Side-chain replacements in an antibody Fv against a cyclophilin-like domain

The target was a cyclophilin-like domain-containing protein from Actinomycetes.

Target sequence (residues cited without a prefix): MRIQISIGGERLTATLSEGAAVRDLVAQLPVTVYMVDHGQFEKTGRLPSPLSREGQPDGADPDVGDVGYYAPGNDLVLYYGDQSYFPGIVILGRLDGDAAQRLARLDGPVRARVEARDD

Starting Fv (heavy chain H: and light chain L:, each numbered sequentially): VH: EVQLLESGGGLVQPGGSLRLSCAASGFTFSNSDMSWVRQAPGKGLEWVSAIDDKGNYIYYADSVKGRFTISRDNSKNTLYLQMNSLRDEDTAVYYCAKEVFYDYGGALDDWGQGTLVTVSS VL: DIQMTQSPSSLSASVGDRVTITCQASQDINILLNWYQQRPGKAPKLLIFEASKLQTGVPSRFSGSGSGTDFTFTISSLQPEDIATYYCQQNFIIPDTFGQGTKLEIK

Computed backbone of the complex, before any changes:
Amino acid sequence: MRIQISIGGERLTATLSEGAAVRDLVAQLPVTVYMVDHGQFEKTGRLPSPLSREGQPDGADPDVGDVGYYAPGNDLVLYYGDQSYFPGIVILGRLDGDAAQRLARLDGPVRARVEARDD
Amino acid sequence: EVQLLESGGGLVQPGGSLRLSCAASGFTFSNSDMSWVRQAPGKGLEWVSAIDDKGNYIYYADSVKGRFTISRDNSKNTLYLQMNSLRDEDTAVYYCAKEVFYDYGGALDDWGQGTLVTVSS
Amino acid sequence: DIQMTQSPSSLSASVGDRVTITCQASQDINILLNWYQQRPGKAPKLLIFEASKLQTGVPSRFSGSGSGTDFTFTISSLQPEDIATYYCQQNFIIPDTFGQGTKLEIK
Repeated sequence: MRIQISIGGERLTATLSEGAAVRDLVAQLPVTVYMVDHGQFEKTGRLPSPLSREGQPDGADPDVGDVGYYAPGNDLVLYYGDQSYFPGIVILGRLDGDAAQRLARLDGPVRARVEARDD
Repeated sequence: EVQLLESGGGLVQPGGSLRLSCAASGFTFSNSDMSWVRQAPGKGLEWVSAIDDKGNYIYYADSVKGRFTISRDNSKNTLYLQMNSLRDEDTAVYYCAKEVFYDYGGALDDWGQGTLVTVSS
Repeated sequence: DIQMTQSPSSLSASVGDRVTITCQASQDINILLNWYQQRPGKAPKLLIFEASKLQTGVPSRFSGSGSGTDFTFTISSLQPEDIATYYCQQNFIIPDTFGQGTKLEIK
């Protein structure tokens, strides 16, 4: 499952895993969200509706390039730096190519549109 | 047809307060980000504040932060701007504007007629 | 905050002239630049978004170009109804700053 993220005049892509969380995300696309930076490692934007956490661990340890979901805030999360284990994080997939590096060069707050891709 | 109608402007003394309203019709208000933009007499446009469609993200220009509060009531299709501690430099026509996201970014595709706020002793 | 500088501040031209207005951003904003027209006593109207794309219903004599920091707005053949002030605006990073405006008059 692939998505497109249009942000800061850039067009990024990500490859998402299988599962209920990803299906719930795709079901509400396209969305336009405001992405803000937290620390120097992530951009977050609140989704219209929650994602299922069925079959997911209580948290995760995200890596650079991960696409995540922070359940307590109902946030889509794009990781461009490392973060240690944190409860409530669900890993949805990975940013493709150099997308994390391009994302890190954008200062927020910035608008983003997220869309499903048919490929 | 998109329509945006501002109201609530008027004459107020420095330190006073006003609340502006913007009545929206002709589009799904609850799916649109909204902005306030002002224009002092004889001057250019100044972005004042924005709020996303659900009210989750709110932003202000530094010149008004702490004094102005943007809000929306999606059940009434109405955008608001509460202006407190008004100063002479806040004298302007205040426009309500609708944002649309195109391919890569947004723009203000529809504007109201504006409402005049005059801050004077 | 990103500063937007328009040039010239004002100009006067004849019907049929080609008119060019420039806008410079204080940092790279990619293509995230919009152009607005404000006729005297009226609300602004969106003409061009994403540097070069025409908003629906806008006449084809209006165009825009540029990316990065330097942007150009052109009226290919000036008409009497084009008397207005023109504003650029960046939509790259909040706050969405405007240029100071360019006042266009017909000789």

All structures and binding effects described here are computed predictions, and none should be taken as an experimental result.

Trial 1. H:Y102G removed a CDR-H3 ring that had no persistent contact with the target. Introduced into the starting design, which served as the template, it was a large setback for predicted binding. No reliable pose emerged. The tyrosine may have supported the loop, or glycine may have made it too flexible.

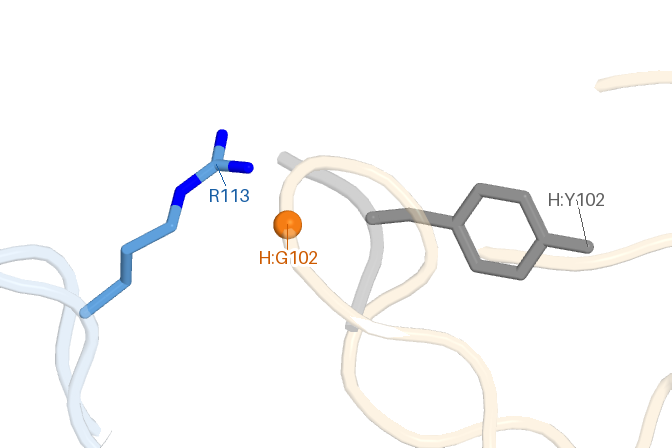
H:Y102G overlaid on the earlier pose near Arg113, with the old side chain gray, the new orange and target residues blue. Throughout, dashed lines are the polar contacts of just the one model drawn; the text counts only contacts that most of the models share.

Trial 2. L:N91S+L:F92H altered CDR-L3, where L:Asn91 lay against Arg111 and L:Phe92 against Gly8 and Leu106. Against the target, the pair made for a better predicted binder and became the template. The L:Ser91 backbone hydrogen-bonded to Arg111, while L:His92 touched only Gly8. Elsewhere, H:Asp52 lost Tyr34, H:Phe101 lost Thr32, and L:Asn30 lost its hydrogen bond to Gly9. Smaller side chains may have fitted better, but neither replacement was tested alone.

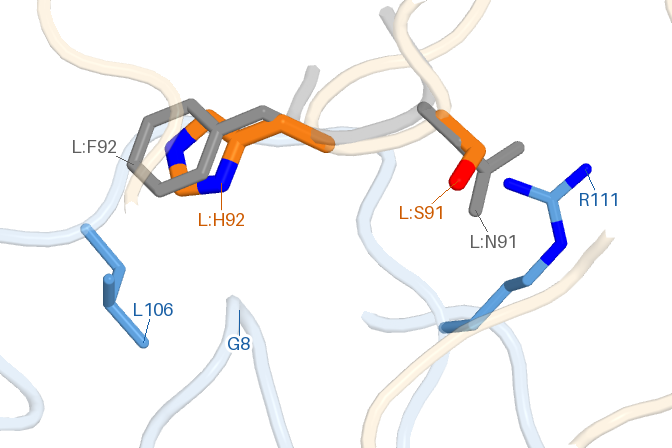
L:N91S+L:F92H with Gly8, Leu106 and Arg111.

Trial 3. H:E99D+H:F101W changed two CDR-H3 residues: H:Glu99 packed and formed a salt bridge with Arg111, and H:Phe101 rested on Ser6, Arg111 and Arg113. Under this pair, predicted binding was much worse. The shorter aspartate kept the salt bridge without the packing, and tryptophan additionally reached Ala112. The L:Ser91 hydrogen bond and a contact between H:Tyr59 and Pro109 disappeared, suggesting a disturbed fit.

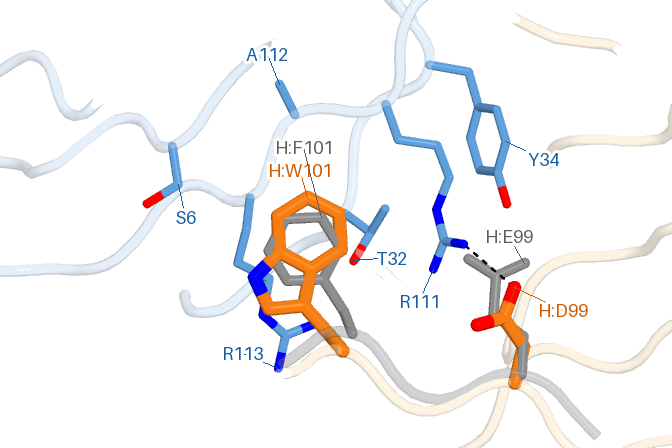
H:E99D+H:F101W with Ser6, Tyr34, Arg111 and Arg113.

Trial 4. H:F101W alone enlarged the ring lying on Ser6, Arg111 and Arg113. After this replacement, the binder was predicted to bind far more loosely. Tryptophan kept those partners, but L:Ser91 lost its hydrogen bond and L:Ile94 its packing against Pro109. The bulkier ring probably displaced neighboring contacts, which could also account for the preceding result.

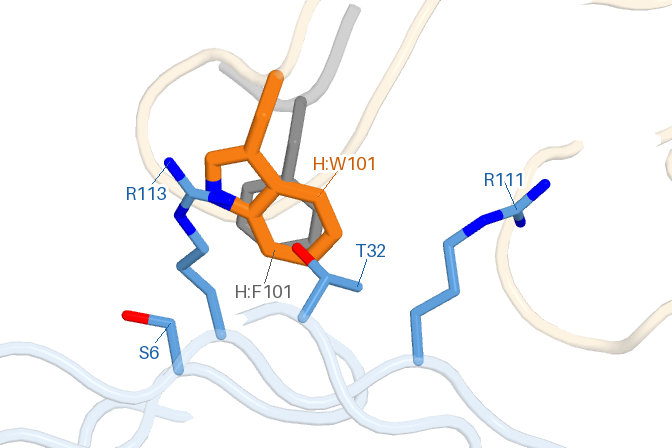
H:F101W with Ser6, Thr32, Arg111 and Arg113.

Trial 5. L:I93H replaced a CDR-L3 isoleucine that rested against Asp107. Introduced into the template, it was a major setback for modelled binding. Histidine packed against Asp107 and Gly108 and hydrogen-bonded to their backbone, while the L:Ser91 hydrogen bond vanished. Accommodating a rigid, polar ring may have cost more than the new bonds returned.

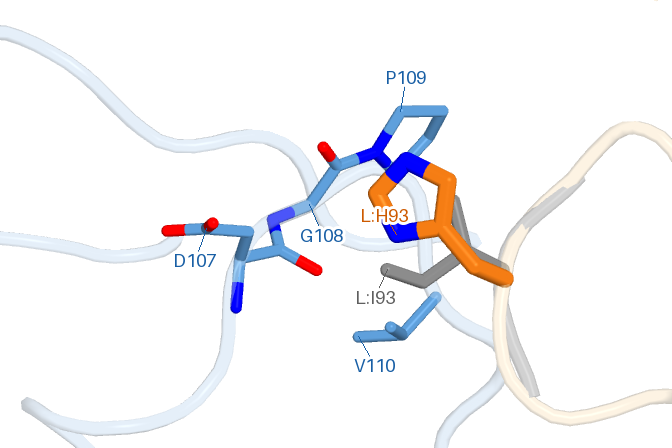
L:I93H with Asp107, Gly108, Pro109 and Val110.

Trial 6. H:Y57W+H:E99K replaced the glutamate paired with Arg111 and a CDR-H2 tyrosine that touched Val33, Tyr34 and Arg46 and hydrogen-bonded to the Arg46 backbone. Against the target, this made for a far worse predicted binder. The complex had no dependable pose. Repulsion between lysine and Arg111 was a plausible cause, although tryptophan may have contributed.

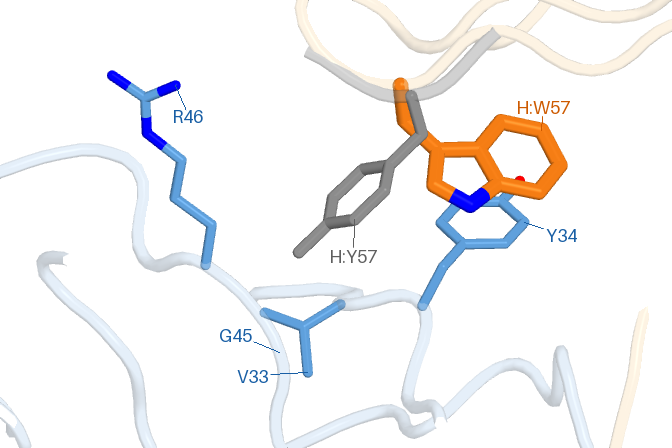
H:Y57W overlaid on the earlier pose, with Val33, Tyr34, Gly45 and Arg46.

Trial 7. H:F101W+L:S91T enlarged both the ring on Ser6, Arg111 and Arg113 and the serine whose backbone bonded to Arg111. Under these replacements, computed binding was much worse. Tryptophan exchanged Ser6 for Thr32, and threonine only grazed Arg111. Because tryptophan had been similarly damaging alone, the effect of threonine remained unclear.

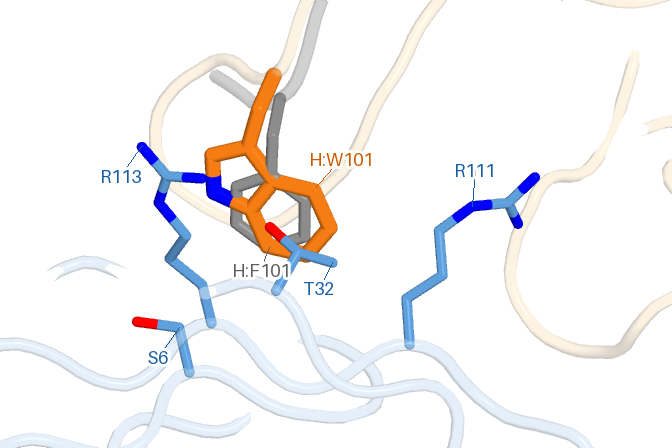
H:F101W with Ser6, Thr32, Arg111 and Arg113.

Trial 8. L:Q27N shortened a CDR-L1 glutamine that just brushed Asp107. After the replacement, the binder was expected to bind about as before, and the template was kept. Asparagine made no lasting contact, suggesting that this peripheral interaction had contributed little.

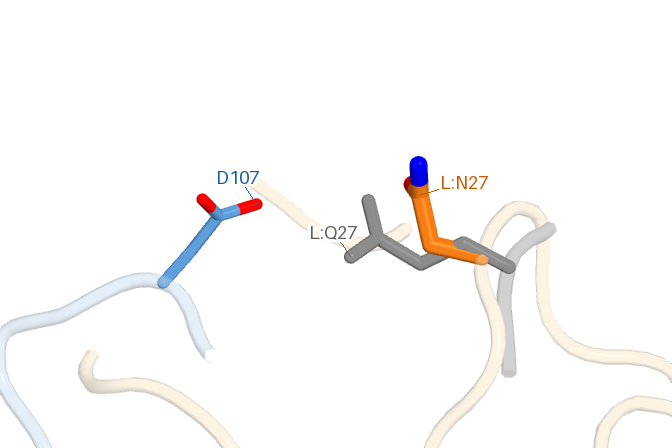
L:Q27N with Asp107.

Trial 9. H:F101W+L:D96E enlarged the ring on Ser6, Arg111 and Arg113 and lengthened a CDR-L3 aspartate salt-bridged to Arg111. Introduced into this binder, the pair was a severe setback for predicted binding. No pose could be assigned with confidence. Added bulk on both sides may have crowded Arg111, but the glutamate was never assessed separately.

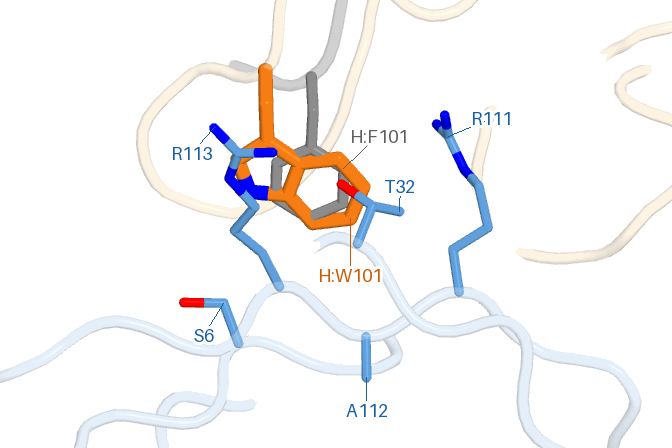
H:F101W with Ser6, Thr32, Arg111, Ala112 and Arg113.

Trial 10. H:Y57V removed the ring that touched Val33, Tyr34 and Arg46 and bonded to the Arg46 backbone. Against the target, it made for an essentially unchanged predicted binder and was not retained. Valine touched only Tyr34, so the tyrosine's other interactions appeared dispensable.

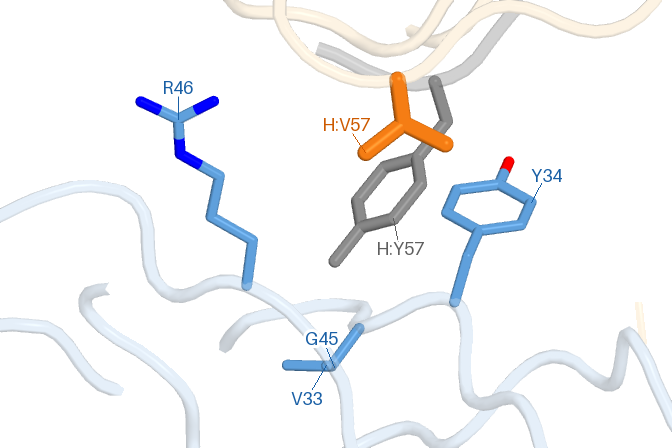
H:Y57V with Val33, Tyr34, Gly45 and Arg46.

Trial 11. H:E99S replaced the glutamate that packed and paired with Arg111 by a short, uncharged residue. Under this replacement, modelled binding was far worse. Serine had no stable target contact, and the binder adopted a different pose. The glutamate had probably anchored the complex through its charge and reach.

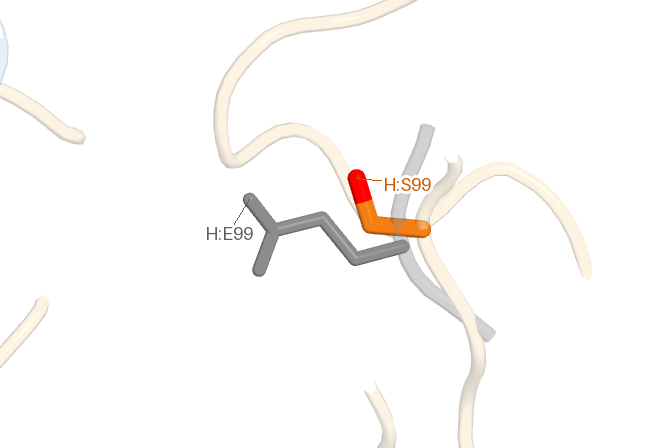
H:E99S, with the earlier binder overlaid on the new pose.

Trial 12. H:Y57W+H:Y104R replaced the tyrosine on Val33, Tyr34 and Arg46 and a CDR-H3 tyrosine covering Gly9, Glu10 and Arg11. After these replacements, the binder was predicted to bind much more loosely. The pose shifted: H:Trp57 touched Tyr34 and Arg111, H:Arg104 had no regular partner, and H:Tyr102 reached Arg113. H:Asp33 lost its hydrogen bond to Tyr34, and H:Tyr59 left Tyr34 and Pro109. Either the bulky tryptophan or a positive charge near Arg11 could have been responsible.

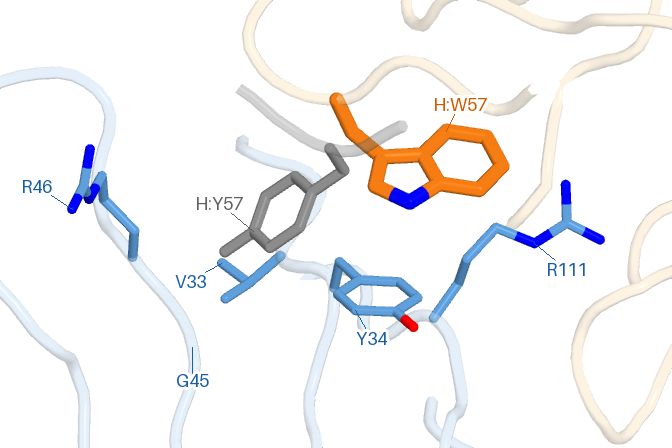
H:Y57W with Val33, Tyr34, Arg46 and Arg111.

Trial 13. L:I93L moved the branch point of the side chain resting on Asp107. Introduced into this binder, it was an improvement for predicted binding and gave the new template. Leucine packed against both Asp107 and Gly108. L:His92 gained a hydrogen bond to the Gly8 backbone, H:Asp52 met Tyr34 and H:Asn56 met Arg46, while H:Tyr57 left Arg46 and H:Tyr59 left Tyr34. Since histidine had also reached Gly108, the benefit probably came from leucine's shape and nonpolar character.

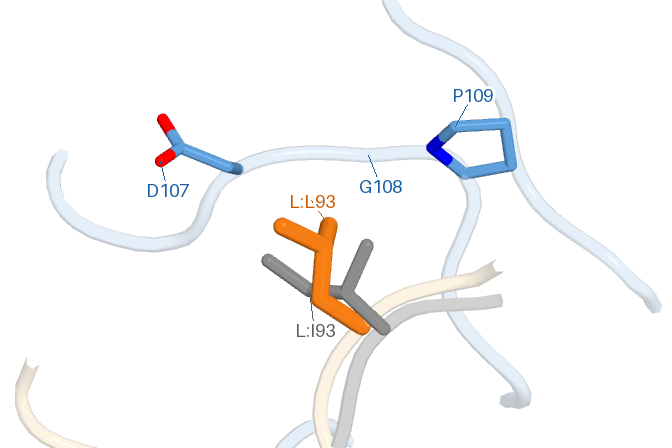
L:I93L with Asp107, Gly108 and Pro109.

Trial 14. H:F101W was applied to the new template, where phenylalanine still lay on Ser6, Arg111 and Arg113. Against the target, it made for a worse predicted binder. Tryptophan lost Ser6, H:Glu99 stopped packing against Arg111, and H:Asp33 stopped packing against Tyr34. The larger ring again seemed to unsettle other contacts.

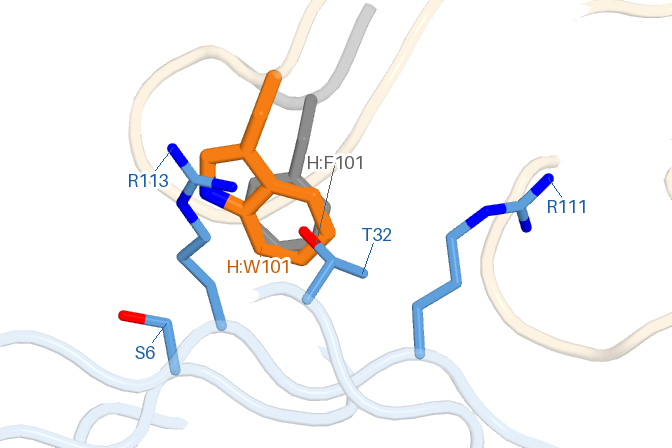
H:F101W with Ser6, Thr32, Arg111 and Arg113.

Trial 15. L:I29V trimmed a CDR-L1 residue with no sustained target contact. Under this replacement, computed binding was largely unaffected, and the template stood. Valine likewise stayed clear of the target, and its similar shape probably preserved the loop.

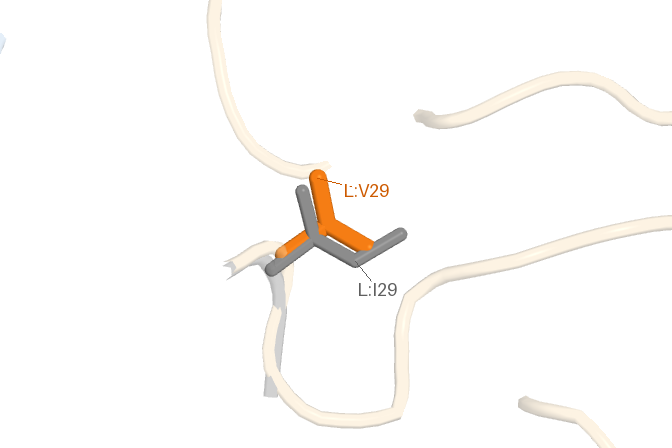
Close-up of L:I29V.

Trial 16. H:A107V enlarged a CDR-H3 alanine that lacked a consistent target partner. After the replacement, the binder was expected to bind much as before, so it was not adopted. Valine stayed off the target too. L:Leu93 gained contacts with Leu106 and Val110, which brought no evident benefit.

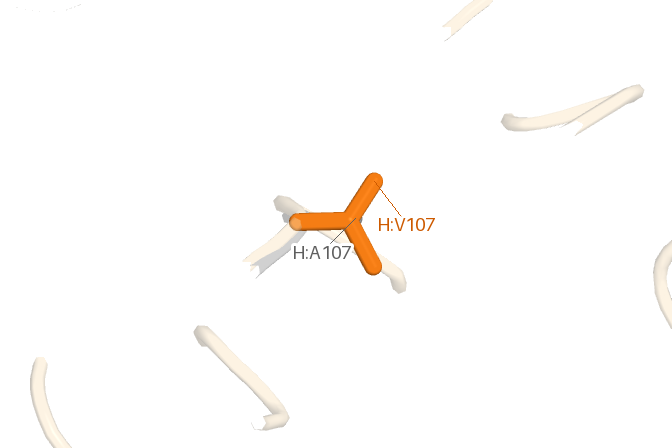
Close-up of H:A107V.

The best design was the template from trial 13, carrying L:N91S+L:F92H+L:I93L. It had a confidently modelled interface and was predicted to bind far better than the starting Fv.

Final sequence: VH: EVQLLESGGGLVQPGGSLRLSCAASGFTFSNSDMSWVRQAPGKGLEWVSAIDDKGNYIYYADSVKGRFTISRDNSKNTLYLQMNSLRDEDTAVYYCAKEVFYDYGGALDDWGQGTLVTVSS VL: DIQMTQSPSSLSASVGDRVTITCQASQDINILLNWYQQRPGKAPKLLIFEASKLQTGVPSRFSGSGSGTDFTFTISSLQPEDIATYYCQQSHLIPDTFGQGTKLEIK

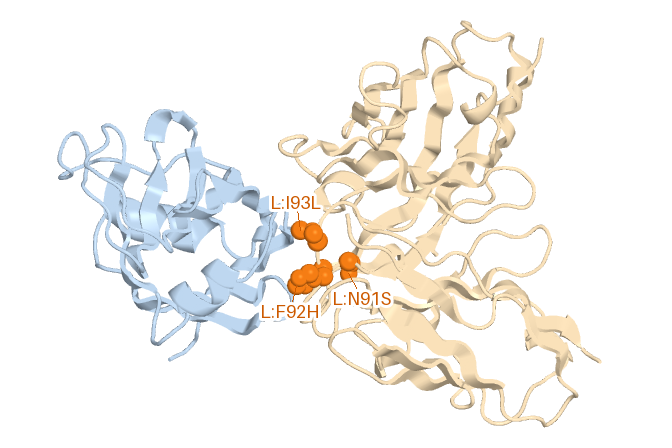
The final complex, with the target pale blue, the binder pale orange and the replaced side chains as orange spheres.

The predictions favored an interface organized around Arg111, held by the acidic H:Glu99 and L:Asp96, with phenylalanine at H:101 lying across Ser6, Arg111 and Arg113. In CDR-L3, they favored serine at L:91 together with histidine at L:92 beside Gly8, and an aliphatic residue, preferably leucine, at L:93 against Asp107 and Gly108. The final model also relied on H:Asp33 and L:Ile94 at Tyr34, a backbone bond from L:Ile94 to Pro109, and H:Tyr104, L:Asn30 and L:Leu32 around Gly9, although none of these was varied alone. H:57, L:27, L:29 and H:107 tolerated the smaller or similar residues tried. The predictions argued against removing the charge at H:99, and against tryptophan at H:101, histidine at L:93 and glycine at H:102, where tyrosine mattered even without a lasting target contact.